# Fitting a nanobody to the helix and strands of a DUF503 protein

A surface that mixes charged and nonpolar groups poses a chemical problem: a binder must cover the hydrocarbon without depriving the neighbouring charges of water or other partners. The site considered here, on a DUF503 domain-containing protein from Atribacterota, sets a highly charged helix beside strands rich in isoleucine.

Target sequence: MRIGAGQVLLSIPESFSLKDKRRIMNSIKQRLKNRFNLSVIEINPDIAWNQGLIGFACVGEDEMTVKHMIDQIGRFMEDDGRYEIIQFNIQIY

Starting nanobody sequence: QLQLVESGGGLVQAGGSMRLSCAASRNIINLDMGWHRQAPGKQRELVAKIEGTTITYADSVKGRFTISRDNTKNTVYLQMNSLKVEDTAVYYCAAKVPYLTKDYWGQGTQVTVSS

This is the structural model for those sequences.
């Protein structure tokens, strides 16, 4: 059993307020939870109104399974035009 | 958002050396970085890449070209030695966020090797 943990830094150019950011970040988190079996949170929600930091964790039978899931998460997030992914930092335990 | 600007290209005689630079608009520590080239009438091909601590070269340049990075200057280099006419191409800097599919490209720098 292996655990994949990720931190994803997003630039959100269409966010012009903390209210806009909260709406967009909650939507991103919900879309991830609906598509993947993972735990997801927002890290440091006060960082900037046009940036967001997401943490997630997932479980797999082996390292290759976890890497495959992370690739799928990455592709899924890349298809969303509301943000640009600045960092996608992964640790596998 | 990530912008890549190549420099150092130009005209060089066969057997000569040339160093290309690629300046990035942000920190490159966690990025996969590389060089590609496109000769006239050919498809763009990988020349060299750095993925973490792993360095990969195309067979056609192995032993002649060296890729390196300076994370403090957000810059990637390609040292080209023993240049051949067939190395003539536009050289492109490339970057990728690991695990993602989007590629970032510079506009390219022309390298012309004359005999």

All structures and changes in binding described here are computed predictions, and none has been checked by experiment. Numbering is sequential along each chain and follows no antibody scheme. Each mutant is made from the best design so far, called the incumbent, and compared with it.

## 1. Mutant L100N

Variant L100N has lower predicted affinity than the incumbent, which is the starting design. The substitution trades leucine for a polar amide in CDR3, the binder's third antigen-binding loop. Neither design can be placed reliably on the target, so contacts cannot explain the loss.

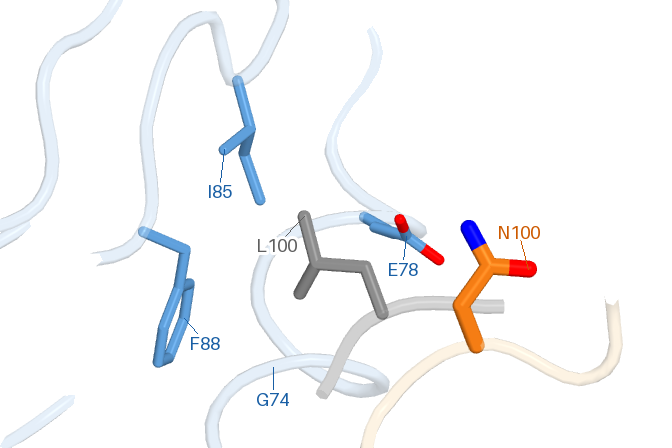
L100N is shown with the old side chain in gray, the new one in orange, and target Gly74, Glu78, Ile85 and Phe88 in blue. Here and below, any dashes link polar atoms that lie close in one sampled model; the description keeps to bonds found in a majority of the models.

## 2. Mutant V97T/K102D

The predicted effect of V97T/K102D is reduced target engagement. Within CDR3, a hydroxyl replaces a methyl group and a positive charge becomes negative. The binding geometry remains uncertain, and neither substitution can be blamed alone.

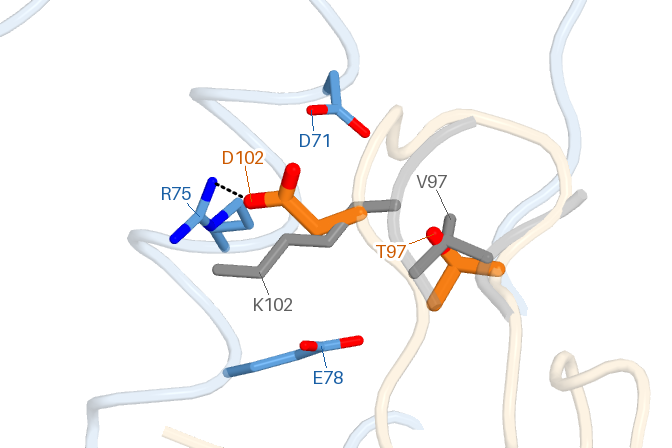
V97T/K102D appears near target Asp71, Arg75 and Glu78, with the old binder superimposed on the new pose.

## 3. Mutant L100V

L100V probably binds more loosely than the incumbent, according to the prediction. Valine is nonpolar but shorter than leucine, which suggests that hydrophobic character alone is insufficient here. No dependable structure supports that inference.

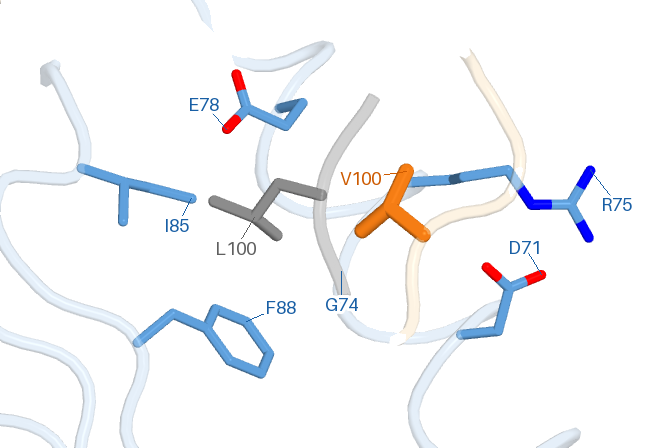
L100V is drawn with target Asp71, Gly74, Arg75, Glu78, Ile85 and Phe88.

## 4. Mutant V97I/Y99G

V97I/Y99G is predicted to render the binder less potent at binding the target. Binder position 97 grows by a carbon, while position 99 loses its aromatic side chain and gains backbone freedom. Either could be costly, and the complex is too uncertain to suggest which.

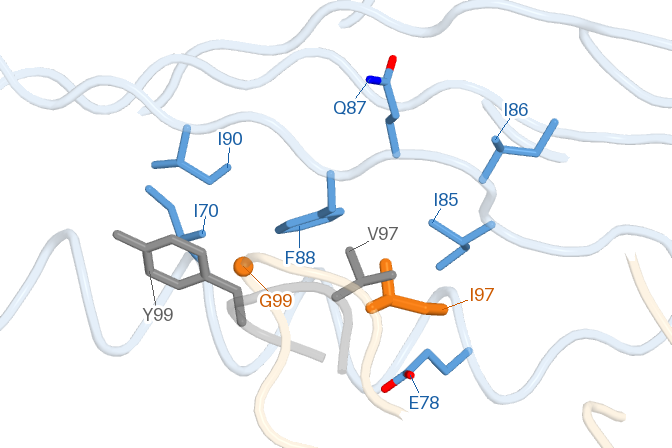
V97I/Y99G is shown with target Ile70, Glu78 and strand residues including Ile85, Phe88 and Ile90.

## 5. Mutant T101E

For T101E, computed affinity is lower than the incumbent's. A longer, acidic side chain replaces threonine in CDR3, again with no trustworthy contacts to interpret. The starting design stays in place.

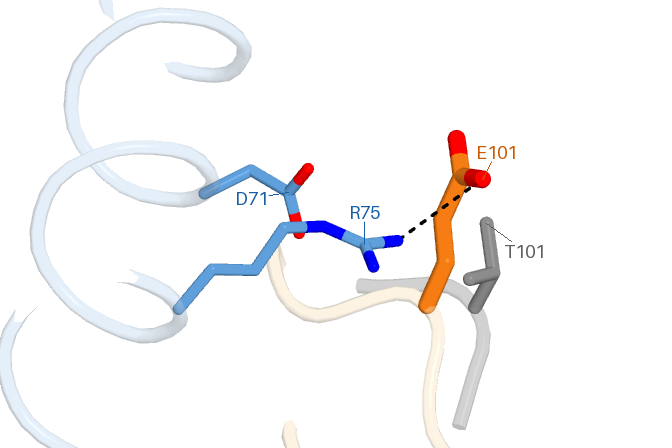
T101E appears beside target Asp71 and Arg75, with the old binder overlaid on the new pose.

## 6. Mutant K102R/D103L

K102R/D103L improves predicted target engagement, and the binder now adopts a well-defined position. Its Arg102 makes a backbone hydrogen bond to Glu78 on the target helix, whereas its Leu103 has no persistent target contact.

Arginine preserves the positive charge, and removing aspartate may ease the approach to the target's acidic groups or alter the loop's shape. The pair alone cannot apportion the credit. Both substitutions are carried forward in the new incumbent.

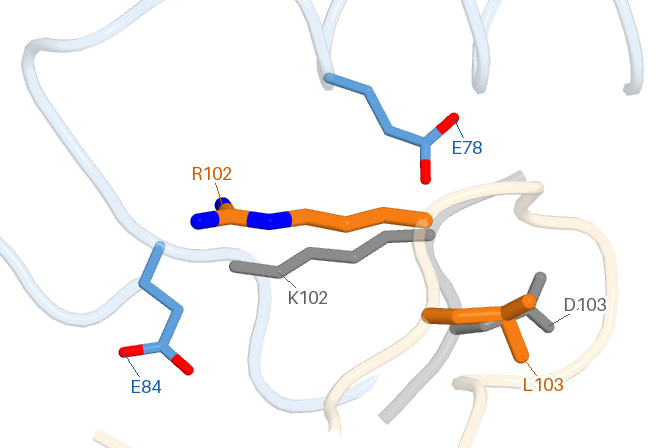
K102R/D103L is drawn with target Glu78 and Glu84.

## 7. Mutant Y104E

Y104E is expected to bind far more loosely than the incumbent. Binder Tyr104, at the end of CDR3, rests against target Glu84 and hydrogen-bonds to it. Glutamate removes the ring and would bring like charges together, which may explain why the mutant has no reliable placement.

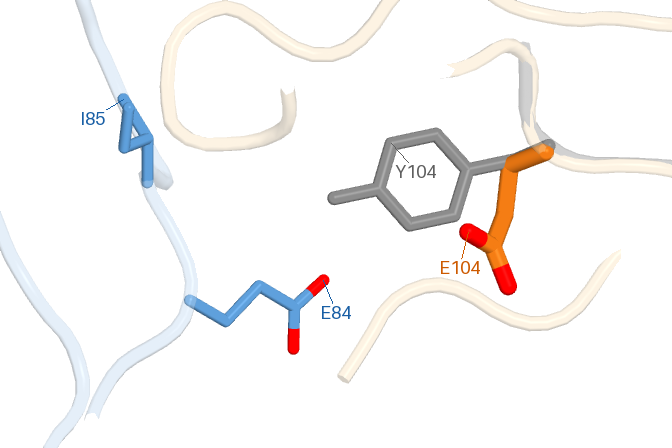
Y104E is superimposed on the earlier design's pose beside target Glu84 and Ile85.

## 8. Mutant P98I/T101I

P98I/T101I makes the nanobody a much less potent binder in the prediction, and its orientation becomes uncertain. In the incumbent, Pro98 only grazes target Phe88, while Thr101 hydrogen-bonds to target Glu78 through both backbone and side chain. Isoleucine supplies neither proline's rigidity nor threonine's hydroxyl, so either loss could be responsible.

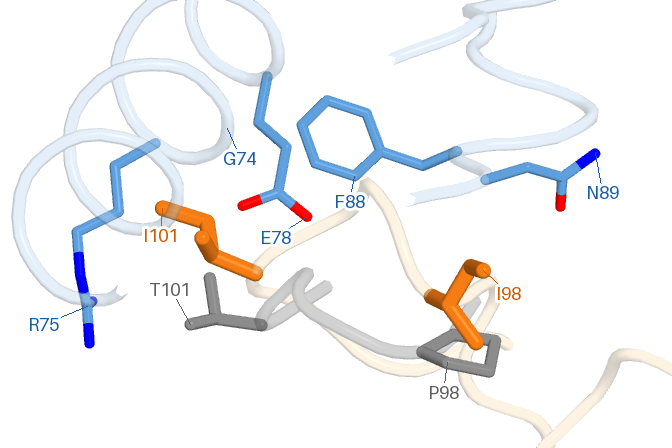
P98I/T101I is overlaid on the earlier design's pose with target Gly74, Arg75, Glu78, Phe88 and Asn89.

## 9. Mutant Y99T

Variant Y99T has predicted affinity similar to the incumbent's. Binder Tyr99 lies against target Phe88 and Ile90; threonine instead hydrogen-bonds to the backbone of Phe88, and the binder shifts.

Binder Arg26, in CDR1, leaves target Ile86 to contact Glu84 and bond to the Ile85 backbone. Binder Thr101 gains a hydrogen bond to target Asp71, while binder Leu2 loses its backbone bond to target Glu84. Gains and losses appear to cancel, and Tyr99 is retained.

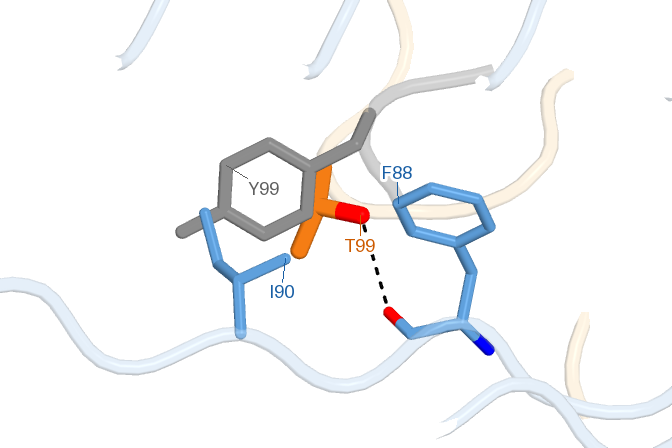
Y99T is shown beside target Phe88 and Ile90.

## 10. Mutant Y99V/L100M

The modelled effect of Y99V/L100M is a large reduction in engagement, with no clear binding geometry. The incumbent's Leu100 spans the target's helix (Gly74, Glu78) and strand (Ile85, Phe88), while its Tyr99 covers target Phe88 and Ile90. A shorter valine and a more flexible methionine may disrupt this packing, though their effects cannot be separated.

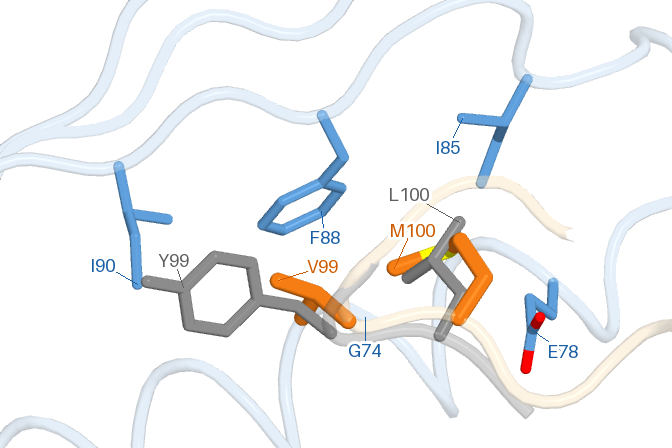
Y99V/L100M is drawn with target Gly74, Glu78, Ile85, Phe88 and Ile90.

## 11. Mutant R102Y

R102Y is probably a far looser binder than the incumbent, as modelled, and it has no settled position on the target. The bond from binder Arg102 to target Glu78 uses the binder's backbone, which tyrosine also offers, so that contact does not explain the result. Loss of positive charge near an acidic patch is a plausible cause.

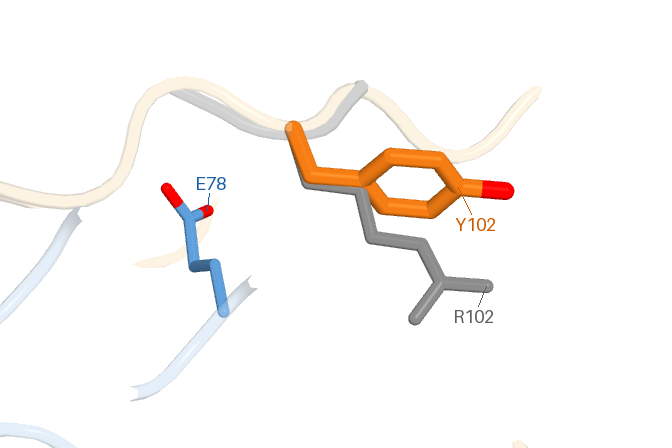
R102Y is laid over the earlier design's pose next to target Glu78.

## 12. Mutant R102S

R102S is predicted to leave the binder far less potent at binding the target. The arrangement that includes the backbone bond to target Glu78 again becomes uncertain. Since small serine and bulky tyrosine both fare poorly, crowding is an unlikely common cause; arginine's charge or reach probably matters.

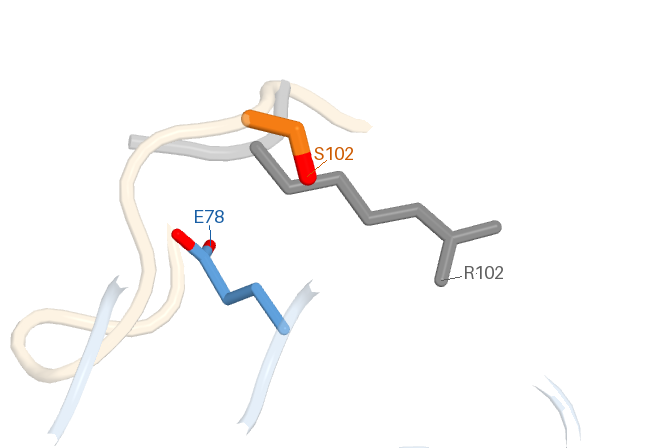
R102S appears beside target Glu78, superimposed on the earlier design's pose.

## 13. Mutant L100S

Variant L100S has far lower computed affinity and cannot be positioned dependably. Serine is presumably too small and polar to replace leucine against target Gly74, Glu78, Ile85 and Phe88. This reading agrees with the earlier losses for polar asparagine and short valine.

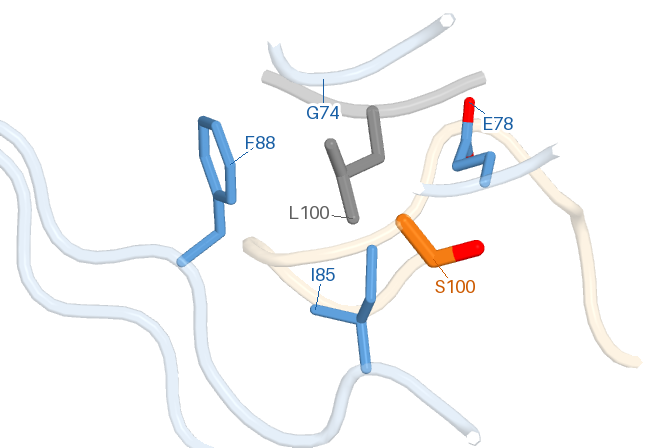
L100S is overlaid on the earlier design's pose with target Gly74, Glu78, Ile85 and Phe88.

## 14. Mutant V97H

The predicted effect of V97H is improved engagement, and the mutant becomes the incumbent. Binder Val97 touches target Gln87 and Phe88, whereas histidine lies against Ile85 and Phe88. Its flat ring, which has polar edges, may suit a strand offering both hydrocarbon and backbone groups.

Other contacts rearrange and may share the credit. Binder Arg26 gives up target Ile86 for a salt bridge with Glu84 and a hydrogen bond to the Ile85 backbone. Binder Asn30 now meets target Gln87, while binder Tyr99 loses contact with target Phe88.

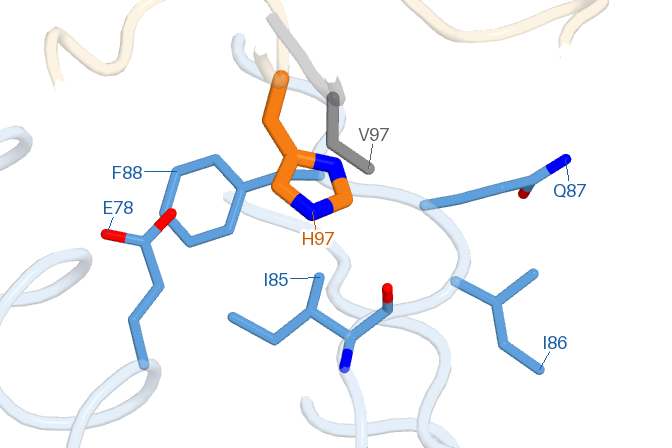
V97H is shown with target Glu78, Ile85, Ile86, Gln87 and Phe88.

## 15. Mutant Y104D

Y104D is expected to bind much more loosely than the incumbent, in which Tyr104 now hydrogen-bonds to target Glu78. Charged aspartate cannot donate that bond, and no convincing complex emerges. As with Y104E, repulsion from the target's acidic groups and loss of the phenol ring are both plausible causes.

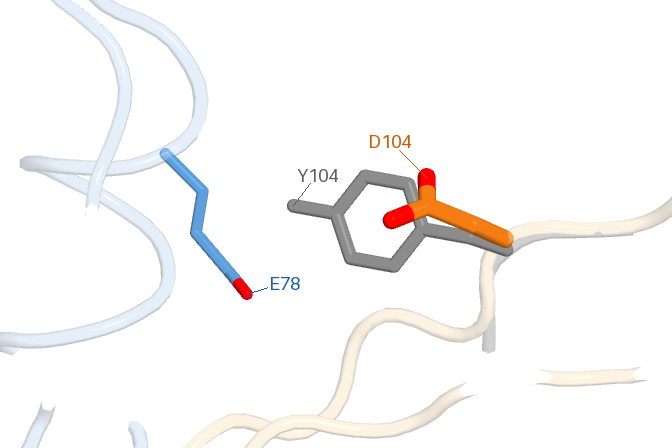
Y104D is superimposed on the earlier design's pose near target Glu78.

## 16. Mutant L100I

L100I is predicted to render the binder far more potent at binding the target, and it is kept. Binder Leu100 touches target Ile70, Gly74 and Phe88. Isoleucine retains Gly74 and Phe88 but exchanges Ile70 for Arg75 and Glu78, and binder Tyr99 gains contact with target Lys67.

These side chains are isomers, so the gain probably reflects shape. Branching nearer the backbone may fit the helix better. Valine branches there too but is shorter, which could explain its loss, although that comparison uses the starting design.

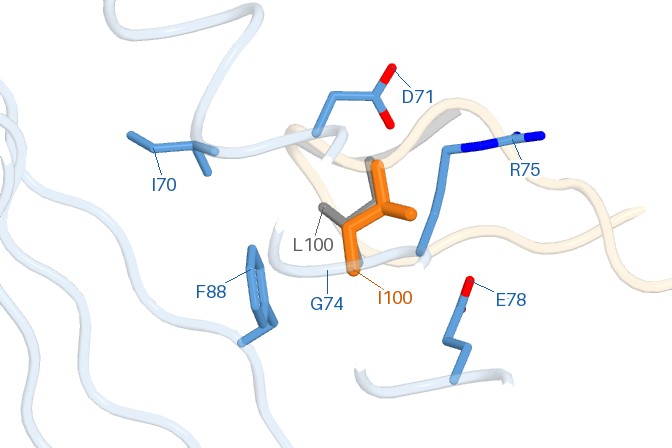
L100I is drawn with target Ile70, Asp71, Gly74, Arg75, Glu78 and Phe88.

## What the target wants from a binder

The best design overall is V97H/L100I/K102R/D103L, which has a confidently modelled interface and is predicted to bind far better than the start.

Final sequence: QLQLVESGGGLVQAGGSMRLSCAASRNIINLDMGWHRQAPGKQRELVAKIEGTTITYADSVKGRFTISRDNTKNTVYLQMNSLKVEDTAVYYCAAKHPYITRLYWGQGTQVTVSS

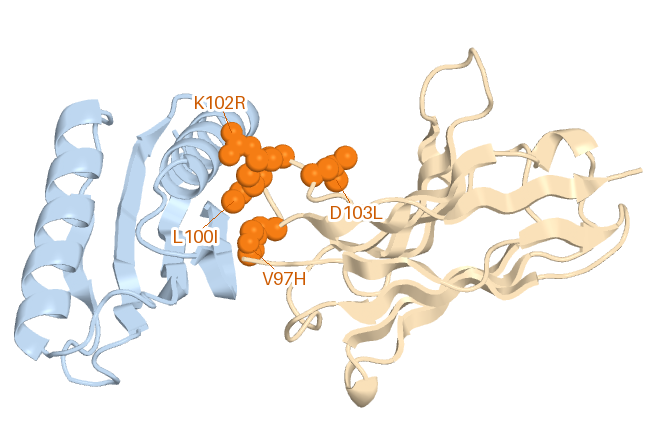
The final complex shows the target in pale blue and the binder in pale orange, with side chains that differ from the start as orange spheres.

The predictions favor a CDR3 with a nonpolar centre spanning helix and strand. Isoleucine suits binder position 100, between target Gly74 and Phe88. Histidine suits position 97, where it contacts target Ile85 and Phe88 and, in the final model, bonds to the Ile85 backbone. Binder Tyr99 reaches target Lys67 and Ile90, although threonine performs comparably in an earlier incumbent.

Around this centre, the predictions favor hydrogen-bond donors and positive charges facing the target's acidic residues. Binder Thr101 bonds to target Asp71 and Arg75, and binder Tyr104 to target Glu78. Binder Arg102 forms salt bridges with target Glu78 and Asp79 despite the nearby target Arg75. Target Glu84 is held by binder Arg26 and the backbones of binder Gln1 and Leu2. The separate value of binder Leu103 remains unknown.

The predictions disfavor short or polar side chains at binder position 100, acids at 101 or 104, and loss of the positive charge at 102.